Researcher: This site on a pancrustacean dystrophin is a mostly helical surface where leucines and methionines lie among charged side chains. A binder has to cover the greasy parts without stranding those charges away from water or a partner. Ours is an 86-residue minibinder.

The target sequence is: MAVIKYAYAHKQDIIVKPVDLQSEIETHRVVYDRLDGTGRKLLGSLTSQEDAVMLQRRLDEMNQRWNNLKSKSIAIRNRLENNSEHWNALLLSLRELTEWVIRKDTELSTLGVGPVRGDAASLQKQLDDHKAFRRQLEDKRPIVESNLLSGRQYIASEPPVSDTSDTEAAHDTDSRYMSAEEQSRELTRSIRREVGKLSEQWNNLIDRSDNWKHRLDEYMTVSSLHTCI

The starting binder is: MTSEEAIREIREIIDEEPDSPEARELRAALDEAAALYERAKRSGRLEDYRRYLKAMKKAIFKFVDFADSQSPEEPLERYEREMEGY

This is the structural model for those sequences.
């Protein structure tokens, strides 16, 4: 407990500090834009061409330092947003949800695969079983949809790249010491794969559950009309 | 921009920013340039105007020194060092 609480608090400090730094940098950017604008106007207050060239050079050097600062700030934000620990946790969660969906799909196959048959007591049991099964799906839906959304947001933040080089990388990945860039590409491929898998399996499970209910409802209608015993 | 406009704009910027060695040096140079400008206006002499131009050139380049000193590079470097421990 104490170790877990400490790790959580420390992680939140890391997340909050980058946002505060970005706000601080943005405030300084506004001030810098004013200083640069005034500096460019002051070129006209110099009477010597040599002085104007020197001032221009100084302003260009200052602008270069600010562009470098902006680039460093973006790199820090990107590094934190692409923290592999955060996105590996998402990948694990997607896989665990897929396993849960597969288990429920198997359970559905044992509960409602066959033709609807039996007496009124058996039909009522199947209706009750479907209702309980459906409640479990609805309880899980927010978690499934949240993880799919997070995965889709991650994919959208990456450059749209065809993985034409994945064939060679996939065959030569005997190297267990992948570079940071290669690790990020592999993570992106993994998240894309698991998002697609979970989405497809989840939608299929929902459709199969609905079809089971429709078969039960049809049997109820026919039984009422035929007075089956 | 006019001499009066330049002096006013630089002074407004100094007054809005935190005190610093660069701000104090700029203010001193600007005050000297402003005083020489007023003298040149009163006298109408070319020599007084040349003194003003020399002082104003000094102030303009100290303005760039001041502007360069406002970089938040130290806070960013401090944050980068802290993140390397994680």
């Amino acid at each position: 407990m104490a170790v877990i609480k400490y790790a959580y608090a420390h992680k939140q400090d890391i997340i909050v500090k980058p946002v505060d730094l970005q706000s601080e940098i943005e405030t300084h950017r506004v001030v810098y834009d004013r200083l640069d604008g005034t500096g460019r106007k002051l070129l006209g207050s110099l009477t010597s061409q040599e002085d104007a060239v020197m001032l221009q050079r100084r302003l260009d050097e200052m602008n270069q330092r600010w562009n470098n600062l902006k680039s460093k700030s973006i790199a820090i934000r990107n590094r934190l947003e692409n923290n592999s620990e955060h996105w590996n946790a998402l990948l694990l969660s997607l896989r665990e949800l897929t396993e849960w969906v597969i288990r429920k799909d198997t359970e559905l196959s044992t509960l409602g695969v066959g033709p609807v048959r039996g007496d009124a007591a058996s039909l009522q049991k199947q209706l009750d079983d479907h209702k309980a099964f459906r409640r479990q799906l609805e309880d899980k839906r927010p978690i499934v949809e949240s993880n799919l959304l997070s995965g889709r947001q991650y994919i959208a933040s990456e450059p749209p790249v065809s993985d034409t080089s994945d064939t060679e990388a996939a065959h030569d990945t005997d190297s267990r010491y992948m570079s940071a860039e290669e690790q990020s590409r592999e993570l992106t491929r993994s998240i894309r794969r698991e998002v697609g898998k979970l989405s497809e399996q989840w939608n299929n499970l929902i459709d199969r559950s609905d079809n089971w209910k429709h078969r039960l409802d049809e049997y109820m209608t026919v039984s009422s009309l035929h007075t089956c015993i | 921009m006019t001499s009066e406009e330049a002096i006013r704009e630089i002074r407004e910027i100094i007054d809005e920013e935190p005190d610093s060695p660069e701000a104090r040096e700029l203010r001193a140079a600007l005050d000297e340039a402003a005083a020489l400008y007023e003298r040149a206006k009163r006298s109408g002499r070319l020599e007084d105007y040349r003194r003003y131009l020399k002082a104003m050139k000094k102030a303009i380049f100290k303005f760039v020194d001041f502007a360069d000193s406002q970089s938040p590079e130290e806070p960013l470097e401090r944050y980068e060092r802290e993140m390397e421990g994680y």

How should I read the comparisons?

Modeller: All the structures and changes in binding are computed, and none is measured. Each candidate is compared with the baseline, the best design so far, and every mutation is in the binder.

Researcher: What does E17S do?

Modeller: It scores above the starting design and becomes the baseline. Binder Glu17, in a loop, only grazes target Val31, and serine has no lasting contact at all. The contacts don't explain the predicted gain.

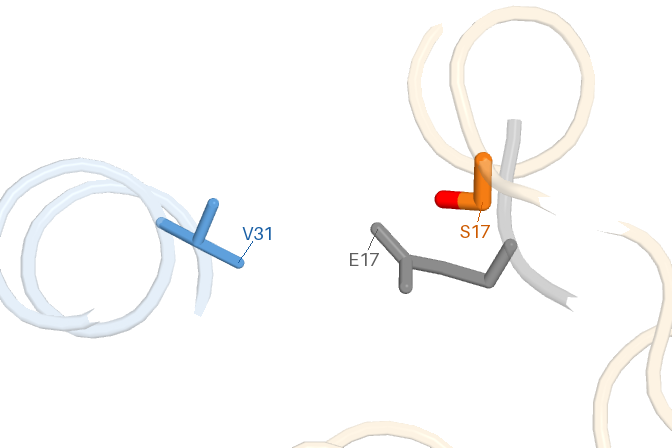
E17S near target Val31, with the old side chain gray, the new one orange and the target residue blue. The close-ups each come from a single predicted structure, whose polar contacts are dashed; the discussion ignores those that don't recur across predictions.

Researcher: And Q70K?

Modeller: Predicted binding is about unchanged, so Gln70 stays. Glutamine and lysine both rest against target Leu35 from helix 3, perhaps because either supplies a stretch of methylene groups. Elsewhere, binder Ile13 loses target Arg34, and binder Phe66 loses target Leu35.

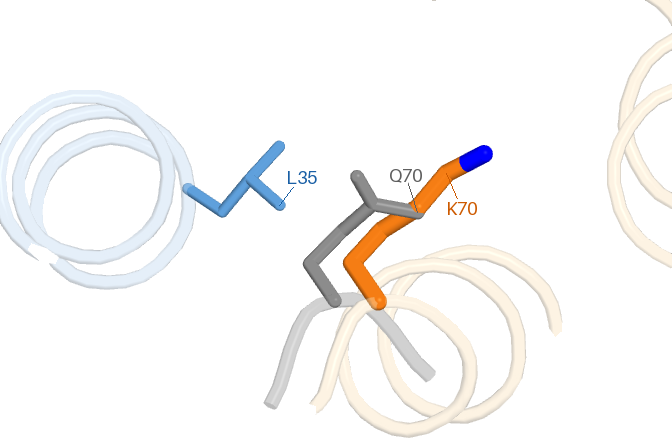
Q70K beside target Leu35.

Researcher: How does S71L fare?

Modeller: The modelled interaction gets stronger, and Leu71 is carried forward. Serine in this binder loop scarcely reaches target Leu69, whereas leucine nestles among target Tyr32, Met62, Arg65 and Trp66. A larger nonpolar side chain probably covers aromatic and aliphatic surface that serine leaves open. Binder Tyr79 also picks up target Ile14.

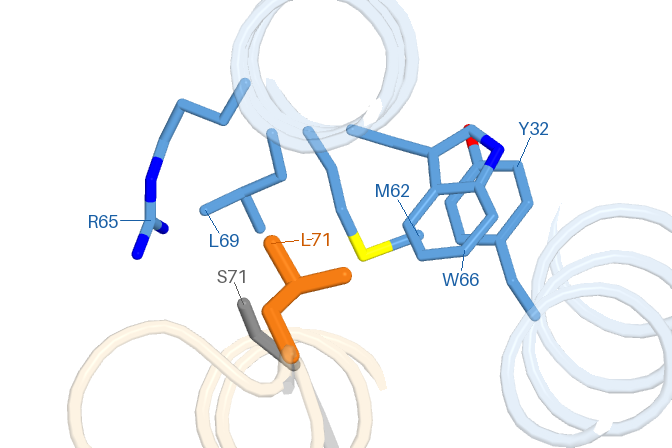
S71L with target Tyr32, Met62, Arg65, Trp66 and Leu69.

Researcher: What about F61S?

Modeller: That brings a large predicted loss, so Phe61 stays. Its ring, on helix 3, lies against target Met54 and Leu55. Serine instead forms a hydrogen bond to target Arg58, and the binder shifts, rearranging contacts well beyond this position. The polar bond seems a poor exchange for burying that hydrophobic patch.

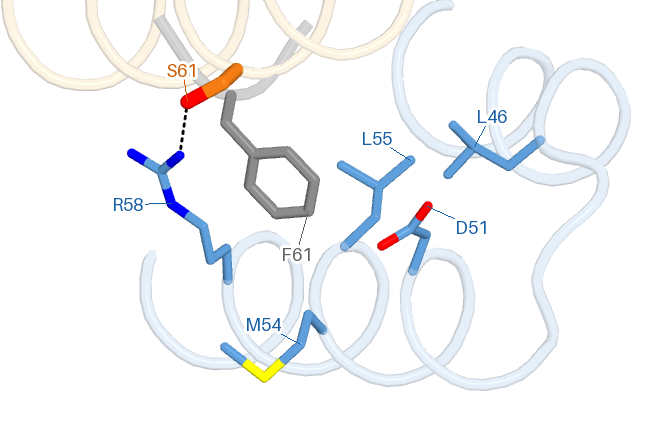
F61S with target Leu46, Asp51, Met54, Leu55 and Arg58.

Researcher: What happens with E12Q/I13E?

Modeller: The pair scores level with the baseline and isn't kept. In helix 1, position 12 loses a faint contact with target Arg34. Binder Ile13 lies against target Arg34, Leu35 and Thr38; glutamate gives up Thr38 but adds a salt bridge to Arg34. Charge pairing may offset lost packing, though the mutations' effects can't be separated.

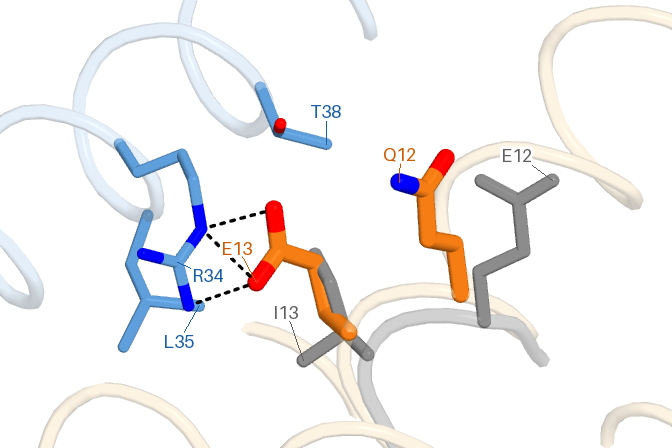
E12Q/I13E with target Arg34, Leu35 and Thr38.

Researcher: And K57Y?

Modeller: It is predicted to diminish binding, so Lys57 remains. From helix 3, the lysine touches target Leu46 and forms a salt bridge with target Asp51. Tyrosine still touches both and hydrogen-bonds to the backbone of target Thr47 and Ser48, but it cannot pair charges. That may be the cost, along with binder Leu53 and Ile60 losing contacts on the same target loop.

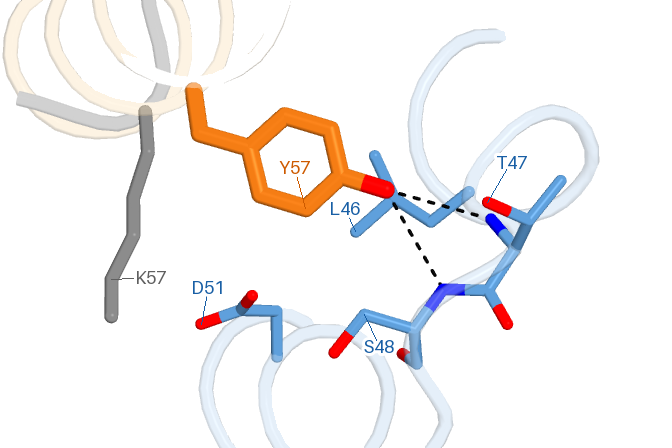
K57Y with target Leu46, Thr47, Ser48 and Asp51.

Researcher: How does D68E/L76I compare?

Modeller: It gives a predicted gain, and both mutations join the baseline. On helix 3, Asp68 pairs with target Arg65. The longer glutamate bridges target Arg58 as well and touches target Met62, although it nears the like charge of target Glu61. On helix 4, isoleucine keeps leucine's contact with target Leu69 and adds target Ile25 and Lys72. Wider charge pairing, better packing or both could be responsible.

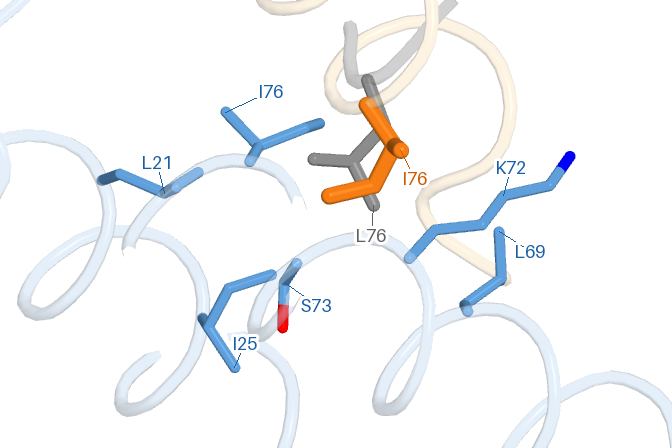
L76I with target Ile25, Leu69 and Lys72, the old binder laid onto the new pose.

Researcher: What does E80D change?

Modeller: The modelled interaction holds steady, and Glu80 stays. This helix 4 residue only brushes target Lys72 and Ile76. Aspartate does likewise and just reaches target Arg79, so side-chain length seems to matter little here.

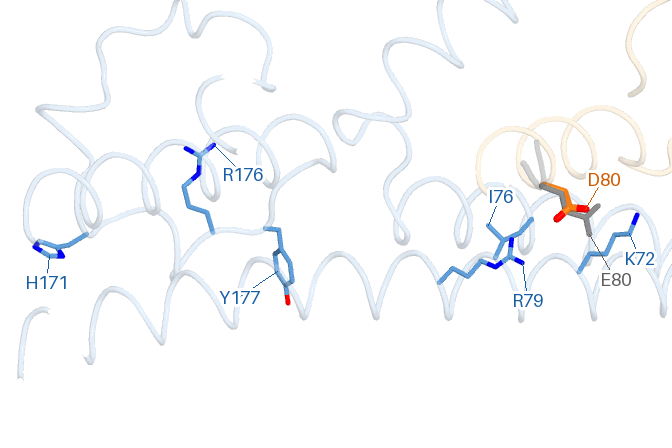
E80D with nearby target residues, including Lys72, Ile76 and Arg79.

Researcher: And E12K/D65E?

Modeller: There is no clear predicted gain or loss, and neither is kept. Binder Lys12 puts a positive charge near target Arg34, while Glu65 on helix 3 loses aspartate's salt bridge to target Arg58. Bridges from binder Glu9 to target Lys41 and binder Glu68 to target Arg65 also go. These changes look unfavorable, so the contacts don't account for the tie.

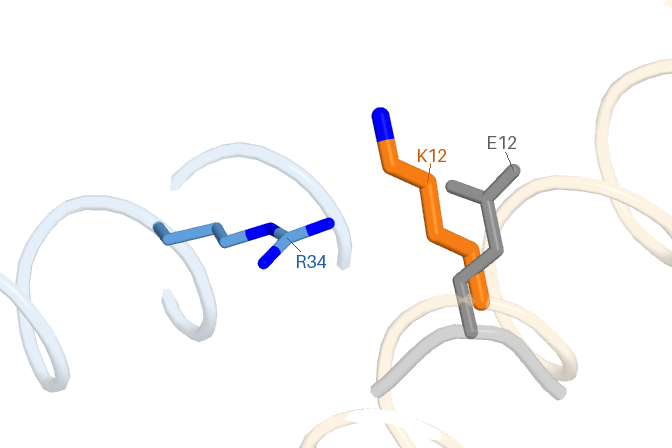
E12K beside target Arg34.

Researcher: What about E12N/M83V?

Modeller: This candidate scores about the same, leaving the baseline in place. Binder Asn12 skims target Arg34 as glutamate does. On helix 4, Val83 meets the same target residues as methionine: Ile76, Arg79 and Leu80. Binder Tyr86 gains contacts nearby, with no evident net benefit.

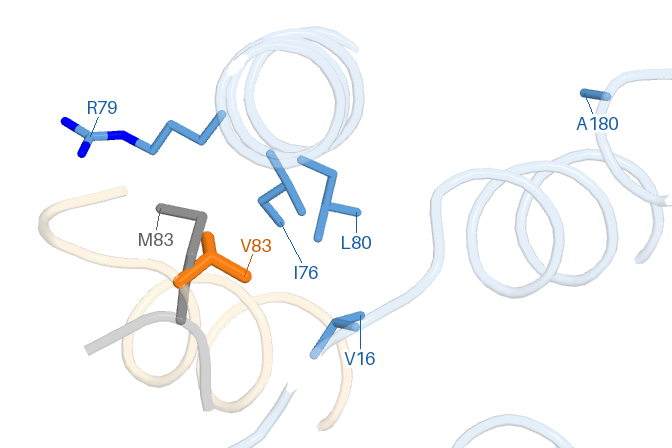
M83V with target Val16, Ile76, Arg79, Leu80 and Ala180.

Researcher: How does E84M do?

Modeller: Predicted binding hardly moves, so Glu84 stays. The glutamate, on helix 4, has no stable target contact, and methionine only grazes target Arg79. The position appears peripheral.

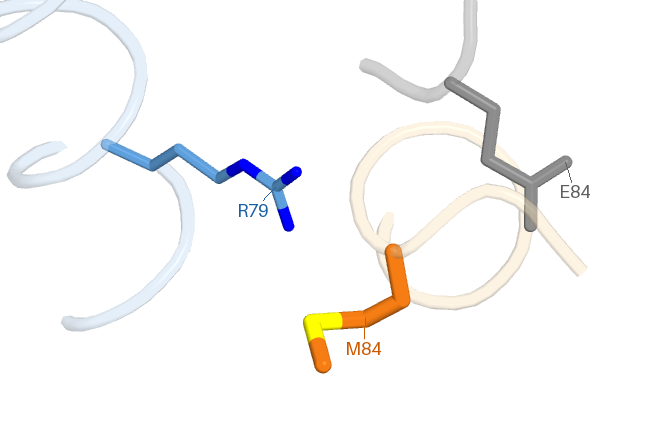
E84M near target Arg79, the old binder laid onto the new pose.

Researcher: And L71P/E73S?

Modeller: The modelled interaction gets weaker, and the pair is dropped. Proline loses all of binder Leu71's packing against target Tyr32, Met62, Arg65 and Trp66. On helix 4, Ser73 gives up glutamate's salt bridge to target Arg65 and most of its contact with target Leu69. Uncovering the aromatic patch is a plausible cause, given S71L, but this candidate isolates neither mutation.

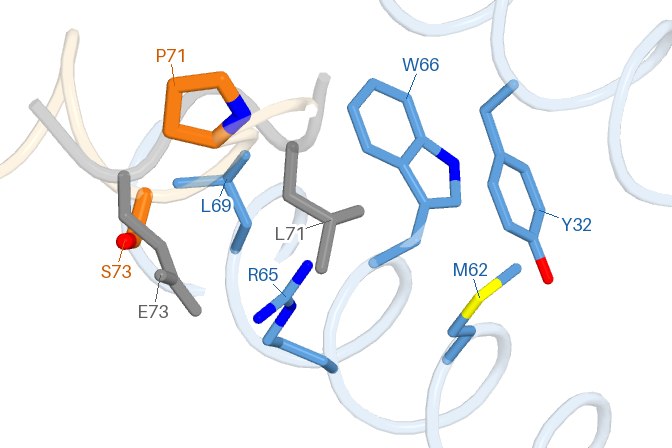
L71P/E73S with target Tyr32, Met62, Arg65, Trp66 and Leu69.

Researcher: What does E82W do?

Modeller: It scores on a par with the baseline and isn't adopted. Glu82, on helix 4, lightly touches target Ile14 and Val16. Tryptophan lies against target Ile14, Ile15 and Leu80 and hydrogen-bonds to the Ile14 backbone. Why those extra contacts bring no predicted gain is unclear.

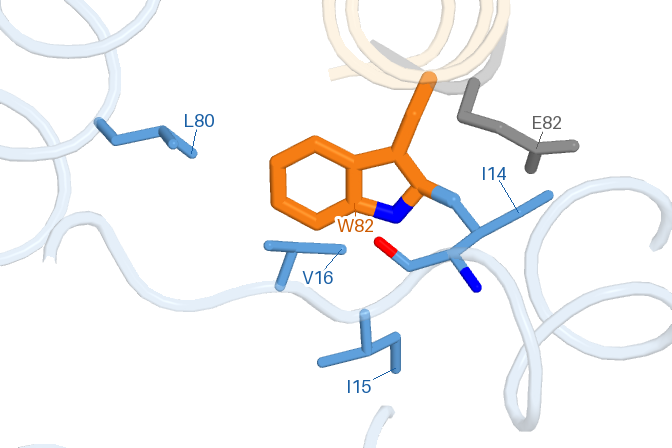
E82W with target Ile14, Ile15, Val16 and Leu80.

Researcher: And E82M, at the same position?

Modeller: Predicted binding is again much the same, so Glu82 remains. Methionine turns the light touch on target Val16 into firmer packing. Since acidic, aromatic and aliphatic side chains fare alike, this position probably contributes little.

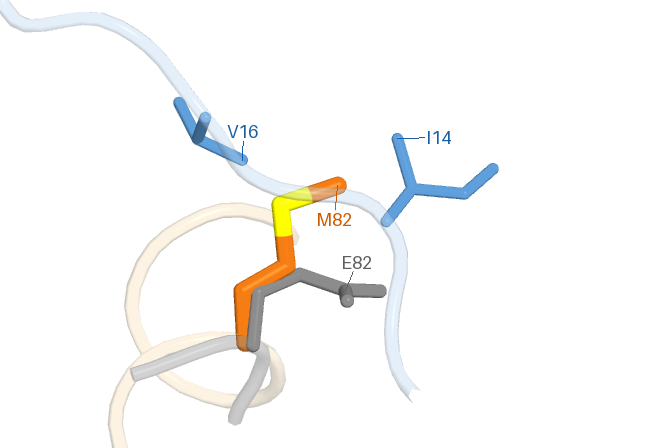
E82M with target Ile14 and Val16.

Researcher: What happens with E73Y?

Modeller: The modelled interaction is about as strong as before, and Glu73 stays. Tyrosine keeps the contact with target Leu69 but loses the salt bridge to target Arg65. That bridge seems dispensable, perhaps because binder Glu68 also pairs with the arginine.

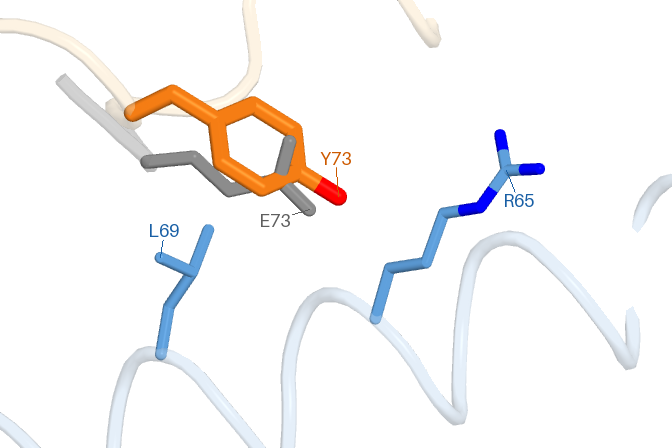
E73Y with target Arg65 and Leu69.

Researcher: Which design comes out best overall?

Modeller: The one carrying E17S/D68E/S71L/L76I, which scores far above the start and has a confidently predicted interface.

Its sequence is: MTSEEAIREIREIIDESPDSPEARELRAALDEAAALYERAKRSGRLEDYRRYLKAMKKAIFKFVDFAESQLPEEPIERYEREMEGY

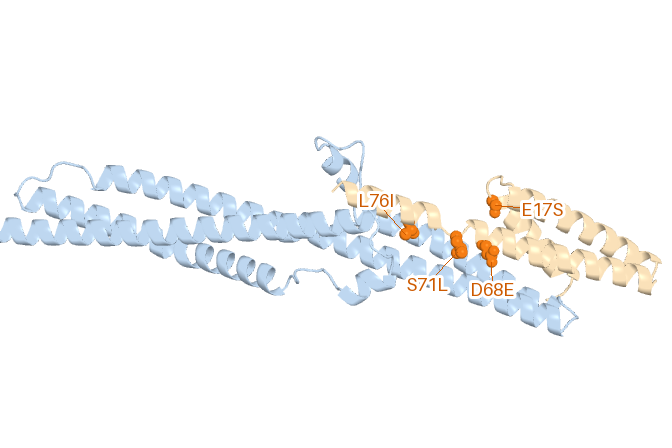
The whole final complex, with the target pale blue, the binder pale orange and the side chains changed by E17S/D68E/S71L/L76I as orange spheres.

Researcher: So what does this target want from a binder?

Modeller: The predictions favor nonpolar cover along its helices: binder Phe61 over target Met54 and Leu55, and binder Leu71 beside target Tyr32 and Trp66. Binder Ile60, Phe63 and Ala67 extend that surface, though no candidate varies them.

Around it, they favor complementary charges, with binder Lys57 facing target Asp51. Binder Glu68, between target Arg58 and Arg65, is favored jointly with binder Ile76 against target Ile25 and Leu69. Serine is preferred to glutamate at binder position 17, for no visible reason.

They argue against a small polar residue at binder position 61, tyrosine at 57, and proline at 71 combined with serine at 73. Binder positions 70, 80, 82 and 84 tolerate the substitutions tried, and added contacts alone don't assure a predicted gain. The favored binder keeps the hydrophobic patches covered while pairing the charges beside them.